User: One cysteine stands out on this target, on a helix where lysines are its close neighbours, with leucine-rich loops nearby. The target is an Sce7726 family protein from Bacillota, and the binder is a 92-residue minibinder. What would help a binder hold on there? Here are the sequences.
Target: MKKFDTYMVNKIFTVPYLDRMISEDSIPDTFFECVRRYVKTDDATIGEAISEIYHFMNYEYRNEYYYKNTILNQLLIKKHDLYNTAALTELPIGDSKADFIMINGRGVVYEIKTDLDNLIRLENQLKDYYKVFSYIYVVVGNKQLPHVKEFLKDQKVGIYELTASGRLICRKKAFYNRDNLSYEAMFQVLRKAEFESIILKHFHKLPEVNSFQYYRECKKWLERINIVTLQKDVMKCLKARTLMLIENKLEEKVPYELRFYAYFSKKISTNYQDIDKLWNARMEG
Starting binder: DDDDDIKHESVKDFIRAIRSILRYIRQLARDKDVTAEEIKEMIKILKKMLKRVEKKKNESGDENQEVLDVLEIEIYILLIMLFRRRDDKDDD

This is the structural model for those sequences.
């Protein structure tokens, strides 16, 4: 069998690429090449092609999109209410970037290690994430599970397995860890208006200093707040970025394969008509 | 129906209504063409909504406090953004 082209498939399953297909009404040549290689259905709609490529990935290579979409479907949509739980992706923390975060009262980081990933940076990533979050899971496939279990066996970090059948199973529960919370890291993950809102809540005014000193002074003011209290405020600010109380119709209106995309895209409408239009479109080329 | 007629409305319906208005205001707050008068009206609306959220927090049980806290924080964030937009327009 020819090698599975992970680069081509990884490119297709990204928010920017899918936004281009939907909002620009333009199907890139790379998508047609992927269809020619991997889709067996004659006269497939775009939706049928996406579905075949997506399910083919389960056998060849489950990339980060596959993992994130599975976490969204099985841990957020199935287990939680989109009215009360928000997700974030790609959050910079220290020198690391958290892959997936869910917030429902408490924030939980899900760090994904695909079958092609090494674990060299994992220890430093976990150290960074604990500066802001108190619950962390590492999410790995069945092939990496034994190595990750041994690597993490004495740590508070939990483990989810993505099984060969595509189901997420908790293999080790994450335990609460507040020991490494950092005022600096929490300040750095907040946007300007967000840390200003926290300052106004606690102090009823903002620092009155010049622009060169302003950020440093804001950080000093946040350091006067109890660190666990500040963490709770940070979680609320992060949750507010993506909470979907108004349009909780992903499961009803969006095909399984595209729910991660639909949740995080800024360009599609909340009624999801643009996704339905693409899904049923014929390939003409 | 107005607010007086919906006194027995679930807290979830209240949260949905507030989120709908906040979503609209977020969109307008990012629009560079918004007028000074529109900014002033949005600030007035947000101040009124803040009072309503605070009242609902005092009336509600523990189960809704976190979501109401999130709404309150979002209102503060939008107010800060709009105060800055108002100050910039007044300089013109």
């Amino acid at each position: 069998m020819k090698k599975f082209d992970t680069y081509m498939v990884n490119k297709i399953f990204t928010v920017p690429y899918l936004d281009r297909m939907i909002s620009e009404d333009s199907i890139p040549d790379t998508f047609f090449e992927c269809v020619r290689r991997y889709v067996k259905t004659d006269d497939a709609t775009i939706g049928e092609a996406i579905s075949e490529i997506y399910h083919f990935m389960n056998y060849e290579y489950r990339n980060e999109y596959y993992y994130k979409n599975t976490i969204l479907n099985q841990l957020l949509i199935k287990k939680h209410d989109l009215y009360n739980t928000a997700a974030l992706t790609e959050l910079p923390i220290g020198d690391s970037k958290a892959d997936f975060i869910m917030i429902n009262g408490r924030g939980v980081v899900y760090e994904i290690k695909t079958d092609l990933d090494n674990l060299i940076r994992l220890e430093n990533q976990l150290k960074d994430y604990y500066k802001v979050f108190s619950y962390i899971y590492v999410v790995v496939g069945n092939k990496q599970l034994p190595h990750v279990k041994e690597f993490l066996k004495d740590q508070k970090v939990g483990i989810y397995e993505l099984t060969a059948s595509g189901r997420l199973i908790c293999r080790k529960k994450a335990f609460y860890n507040r020991d490494n919370l950092s005022y600096e890291a929490m300040f750095q993950v907040l946007r300007k208006a967000e840390f200003e809102s926290i300052i106004l809540k606690h102090f009823h005014k903002l620092p009155e200093v010049n622009s060169f000193q302003y950020y440093r002074e804001c950080k000093k003011w946040l350091e006067r707040i109890n660190i666990v209290t500040l963490q709770k405020d940070v979680m609320k600010c992060l949750k507010a970025r993506t909470l979907m109380l108004i349009e909780n119709k992903l499961e009803e209106k969006v095909p399984y394969e595209l729910r991660f995309y639909a949740y995080f895209s800024k360009k599609i409408s909340t009624n999801y008509q643009d996704i339905d239009k693409l899904w049923n479109a014929r390939m003409e080329g | 129906d107005d607010d007086d007629d919906i006194k027995h409305e679930s807290v979830k319906d209240f949260i949905r209504a507030i989120r709908s208005i906040l979503r609209y205001i977020r969109q307008l707050a990012r629009d560079k063409d918004v007028t000074a008068e529109e900014i002033k009206e949005m600030i007035k609306i947000l101040k009124k909504m803040l009072k309503r959220v605070e009242k609902k927090k005092n009336e509600s049980g523990d189960e809704n406090q976190e979501v109401l806290d999130v709404l309150e924080i979002e209102i503060y964030i939008l107010l800060i953004m709009l105060f800055r937009r108002r100050d910039d327009k007044d300089d013109d």

Expert: Side chains that suit both the charged and the greasy parts of that surface are worth testing, one step at a time, each against the running best. Nothing here comes from the lab: the structures are computed, and each effect is called from how convincing a prediction model finds the interface.

User: Start with helix 1 of the binder. Would the Lys12Ala/Arg23Glu variant be predicted to bind the target weaker than the starting design, or stronger?

Expert: Weaker, most likely. The starting binder stays the running best. Neither it nor the variant is placed on the target with any confidence, so there are no contacts to compare. Lys12Ala removes a positive charge and Arg23Glu reverses one, but which of them matters, and why, can't be read from the models.

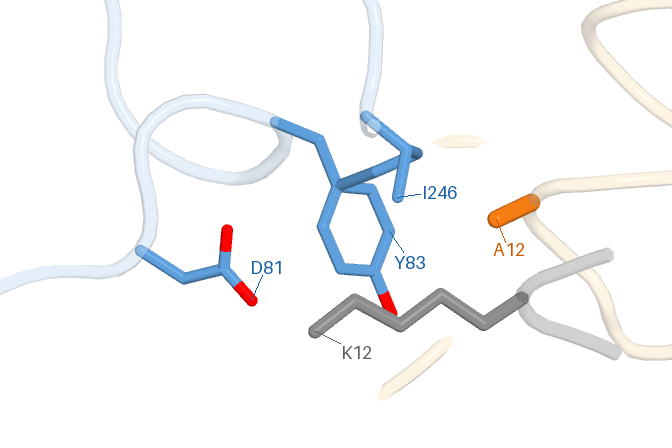
Lys12Ala on the binder, drawn with target residues Asp81, Tyr83 and Ile246; the old side chain is gray, the new one orange and the target blue. Each close-up shows one of several predicted models, with close polar atoms joined by dashes; the text follows the consensus of the predictions, so the two can differ.

User: Now helix 3. Would Glu63Lys/Glu66Gln be a gain or a loss for predicted binding to the target?

Expert: A gain, and the pair is carried forward. The starting binder offers no trustworthy contacts, but now a pose appears. Binder Gln66 hydrogen-bonds to the backbone of target Gly105 and to target Lys239, and also lies against that lysine. Binder Lys63 has no lasting contact. A neutral, polar glutamine plausibly suits this spot, though the two mutations were made together and the gain can't be assigned to either.

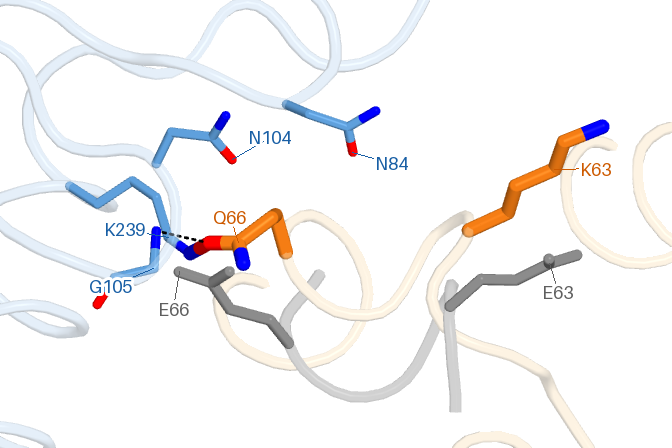
Glu66Gln and Glu63Lys on the binder, with target residues Asn84, Asn104, Gly105 and Lys239.

User: Further along helix 3 is Tyr76. Does predicted binding rise after Tyr76Phe?

Expert: No, it falls, and by a lot, so tyrosine stays. In the running best, binder Tyr76 rests on target Ser197, Leu200 and Lys201, all on one helix. With phenylalanine the model no longer settles on a pose. The only chemical difference is the lost hydroxyl, yet Tyr76 shows no hydrogen bond, so the contacts don't explain so large a drop.

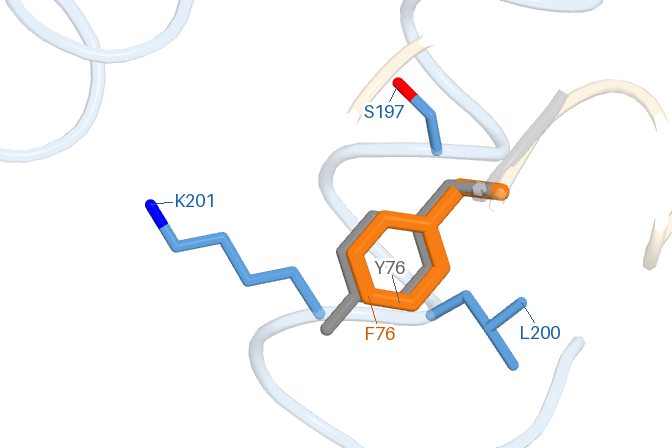
Tyr76Phe on the binder, with target residues Ser197, Leu200 and Lys201.

User: What about a charge there? Would the Tyr76Glu variant be predicted to bind weaker than the running best, or stronger?

Expert: Weaker, most likely, so Tyr76 is kept again. The aromatic ring's contacts with target Ser197, Leu200 and Lys201 can't be traced in the variant, which has no dependable pose. A likely reason is that glutamate gives up the ring's broad surface beside Leu200, and its attraction to Lys201 doesn't make up for that.

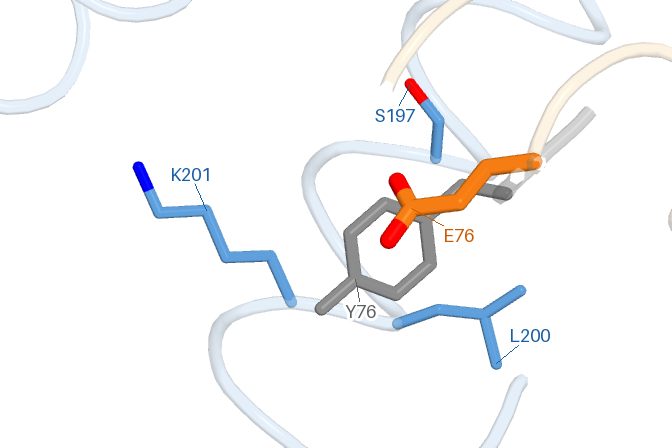
Tyr76Glu on the binder, with target residues Ser197, Leu200 and Lys201.

User: One turn back is Ile73. Would Ile73Val be a gain or a loss for predicted binding?

Expert: A gain, and a large one; valine joins the running best. Binder Ile73 sits against target Lys236 and Cys237, the cysteine we began with. Val73 keeps both and adds target Ala240, on the same helix. The smaller side chain may let the helices fit together better, but one extra contact is a thin explanation for so big a change.

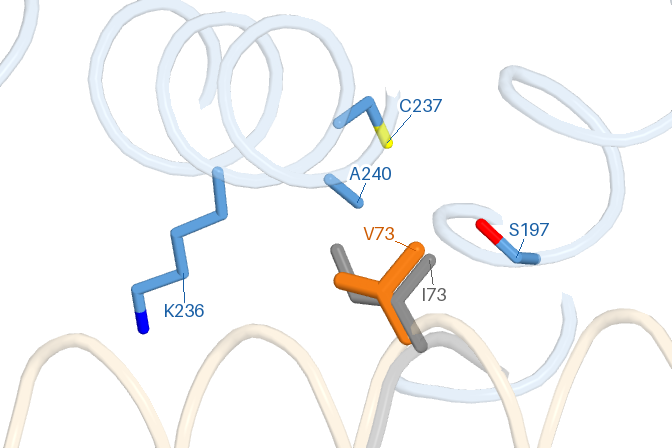
Ile73Val on the binder, with target residues Ser197, Lys236, Cys237 and Ala240.

User: Now three at once, two on helix 1 and one on helix 3. Does predicted binding rise after Ile15Val/Arg19Tyr/Asp69Ser?

Expert: No, it falls far below the running best, which is unchanged. There, binder Ile15 only grazes target Tyr83, Arg19 lies on target Leu245, and Asp69 forms a salt bridge with target Lys236. The variant has no reliable pose. Losing Asp69's negative charge opposite a lysine is a plausible cause, but the three mutations can't be separated here.

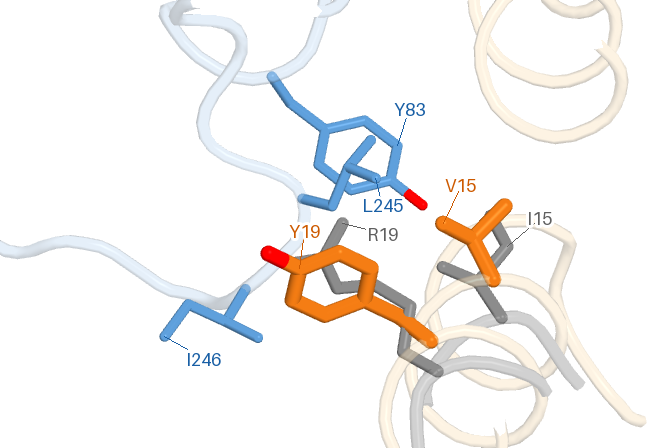
Arg19Tyr and Ile15Val on the binder, with target residues Tyr83, Leu245 and Ile246.

User: Back to helix 3 alone. Would the Glu74Arg variant be predicted to bind weaker than the running best, or stronger?

Expert: Stronger, most likely, and arginine is carried forward. Binder Glu74 makes only slight contact with target Ala240 and Leu245. Arg74 hydrogen-bonds to the backbone of target Ala240 and Leu243 and lies along Leu245. The probable reason is that arginine is long and rich in hydrogen-bonding groups, so it can serve a polar backbone and a greasy side chain together.

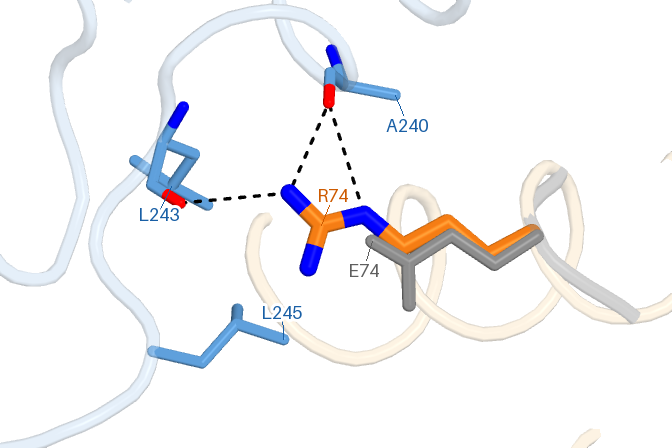
Glu74Arg on the binder, with target residues Ala240, Leu243 and Leu245.

User: Next, a loop residue and two on helix 3. Would Val34Leu/Asp69Glu/Tyr76Glu be a gain or a loss for predicted binding?

Expert: A loss, so none is kept. Position 34 has no lasting contact before or after. Glu69 keeps the salt bridge to target Lys236 but not Asp69's close packing against it. Glu76 only brushes target Ser197, where Tyr76 also covers Leu200 and Lys201. Tyr76Glu did poorly alone as well, so the lost aromatic surface probably contributes, but this step doesn't isolate it.

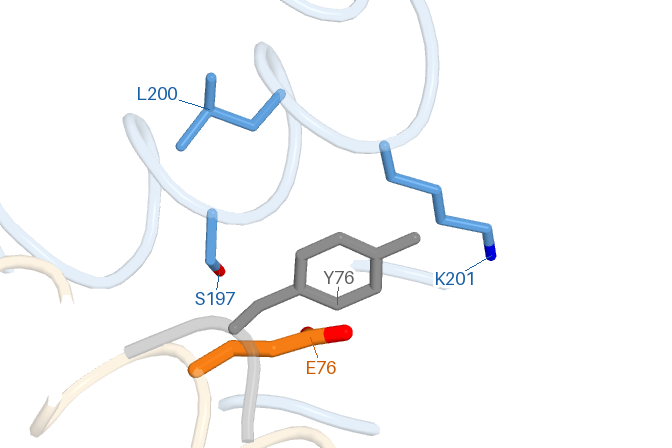
Tyr76Glu on the binder, with target residues Ser197, Leu200 and Lys201.

User: Does predicted binding rise after Arg19Phe/Tyr76Phe/Ile80Val?

Expert: No, it stays about flat, and the running best is retained. Phe19 still lies on target Leu245 but leaves Ile246. Phe76 keeps all of Tyr76's contacts: Ser197, Leu200 and Lys201. Val80 holds target Glu196, Leu200 and Leu206 but gives up Ser197. The side chains remain largely nonpolar or aromatic, which may be why little changes. Phenylalanine at 76 did far worse earlier, before Val73 and Arg74 were in place, so its effect may depend on its surroundings.

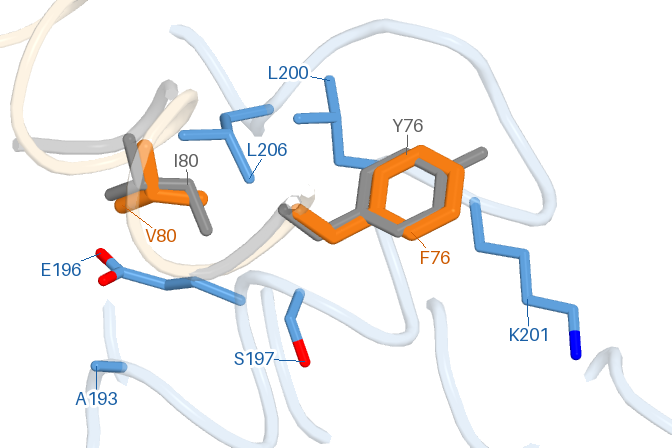
Ile80Val and Tyr76Phe on the binder, with target residues Ala193, Glu196, Ser197, Leu200, Lys201 and Leu206.

User: Staying on helix 3, would the Arg74Asn/Tyr76Gln/Ile77Met variant be predicted to bind weaker than the running best, or stronger?

Expert: Much weaker, most likely, and nothing is carried forward. Asn74 has no lasting contact, so Arg74's hydrogen bonds to the backbone of target Ala240 and Leu243 are gone, as is its packing on Leu245. Gln76 keeps only Ser197 of Tyr76's three partners. Met77 stays on target Ala193, as Ile77 does. Shorter or non-aromatic side chains at 74 and 76 probably cover too little, though the shares are unknown.

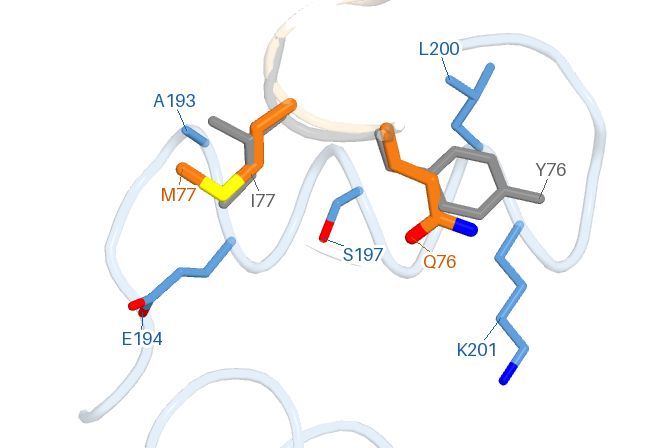
Tyr76Gln and Ile77Met on the binder, with target residues Ala193, Glu194, Ser197, Leu200 and Lys201.

User: Take position 74 alone, then. Would Arg74Tyr be a gain or a loss for predicted binding?

Expert: A loss; arginine stays. Tyr74 lies on target Met244 instead, without Arg74's backbone hydrogen bonds to Ala240 and Leu243 or its contact with Leu245. Nearby, binder Arg19 also moves from Leu245 to Met244. The new greasy contact apparently doesn't repay the lost hydrogen bonds.

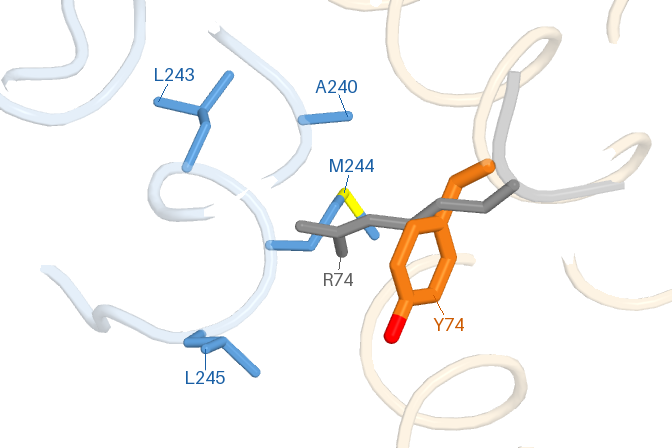
Arg74Tyr on the binder, with target residues Ala240, Leu243, Met244 and Leu245.

User: And a long side chain with no charge? Does predicted binding rise after Arg74Met?

Expert: No, it falls, and Arg74 remains. This is a telling comparison: Met74 still packs against target Leu245, but it can't replace the hydrogen bonds to the backbone of Ala240 and Leu243. That suggests arginine's polar end matters as well as its length.

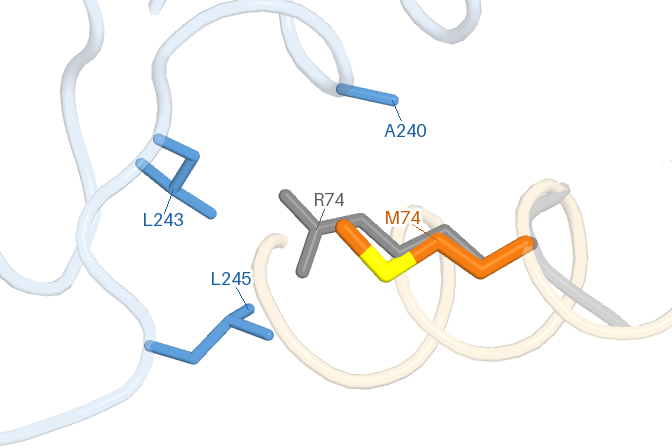
Arg74Met on the binder, with target residues Ala240, Leu243 and Leu245.

User: Back on helix 1, would the Arg19Ala variant be predicted to bind weaker than the running best, or stronger?

Expert: Probably neither; the two come out roughly equal, and arginine is kept. Arg19 lies on target Leu245 and Ile246, while Ala19 has no lasting contact. Neighbours seem to compensate: binder Ile15 now meets Ile246, and binder Arg16 forms a salt bridge with target Glu247.

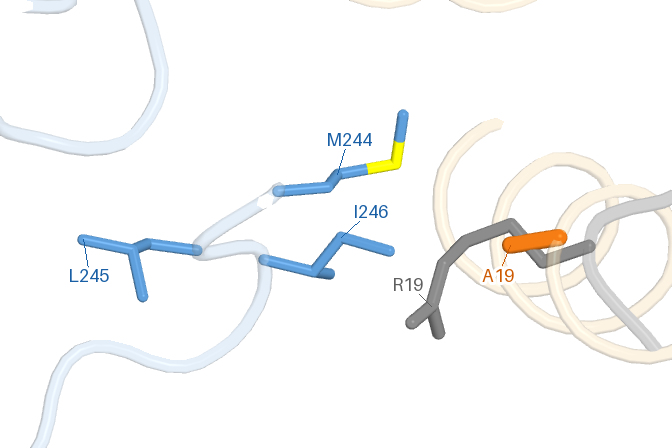
Arg19Ala on the binder, with target residues Met244, Leu245 and Ile246.

User: Now one mutation on helix 1 and two on helix 3. Would Lys12Arg/Asn64Asp/Phe83Ile be a gain or a loss for predicted binding?

Expert: A gain, and all three are carried forward. Lys12 pairs with target Glu247; Arg12 lies on target Tyr83 instead. Asp64 keeps Asn64's hydrogen bond to Tyr83 and also packs on it. Ile83 loses Phe83's contact with target Leu200. Elsewhere, binder Lys63 gains a salt bridge with target Asp81. Better cover of the Tyr83 ring may be the reason, but no single mutation can claim the credit.

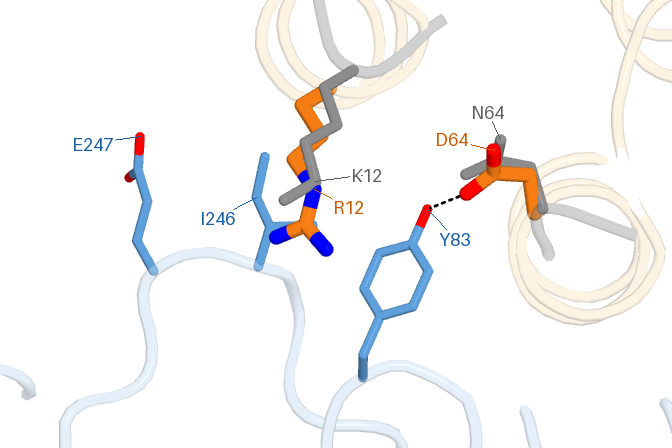
Lys12Arg and Asn64Asp on the binder, with target residues Tyr83, Ile246 and Glu247.

User: Does predicted binding rise after Arg12His/Lys63Gln/Val70Phe?

Expert: No, it falls far below the running best, which stands. His12 hardly reaches target Tyr83. Gln63 still touches target Asn84 but loses the salt bridge to Asp81. Phe70 keeps Ala240 but not Val70's contacts with Lys239 and Leu243, and Arg74 loses its hydrogen bond to the Leu243 backbone. The bulkier Phe70 may be crowding this area, though the three changes are not separated.

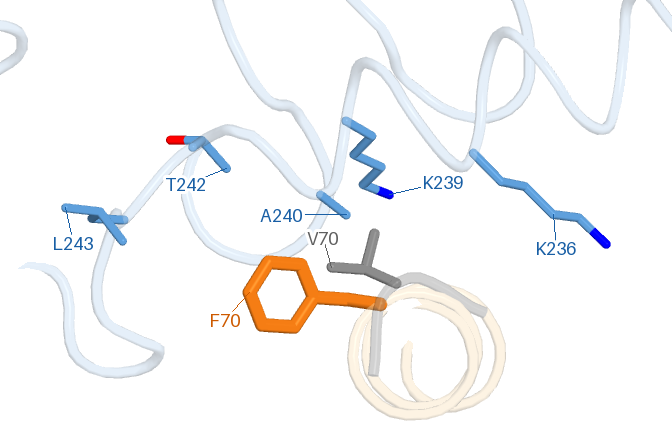
Val70Phe on the binder, with target residues Lys236, Lys239, Ala240, Thr242 and Leu243.

User: Which design is best overall, then?

Expert: The one carrying Glu63Lys, Glu66Gln, Ile73Val, Glu74Arg, Lys12Arg, Asn64Asp and Phe83Ile. It is predicted to be far better than the start, with a confidently modelled interface.
Best design: DDDDDIKHESVRDFIRAIRSILRYIRQLARDKDVTAEEIKEMIKILKKMLKRVEKKKNESGDKDQQVLDVLEVRIYILLIMLIRRRDDKDDD

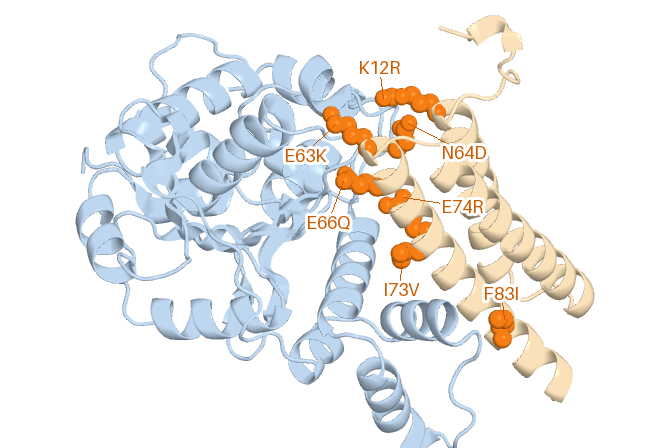
The whole final complex, target pale blue and binder pale orange, with the side chains that differ from the start as orange spheres.

User: So what does this target want from a binder?

Expert: The predictions favor a helix 3 that does most of the work, with helix 1 in support. At 73, a small greasy valine suits the surface of Lys236, Cys237 and Ala240. At 74, arginine is the clearest need: tyrosine and methionine each lose ground alone, and neither keeps the backbone hydrogen bonds. At 76, keep an aromatic; glutamate is worse alone, while phenylalanine fails in one background and holds up, in company, in another.

Other advice is less certain because mutations came together. An acid at 69 faces Lys236, and the step that removes it does badly. Glutamine at 66, lysine at 63, and arginine and aspartate at 12 and 64 suit the polar edge around Asp81, Tyr83, Asn84 and Gly105. Valine at 70 looks safer than phenylalanine. Position 19 is forgiving, since alanine there costs little. Above all, avoid short or acidic side chains at 74 and non-aromatic ones at 76. Whether any of these designs truly binds remains unknown.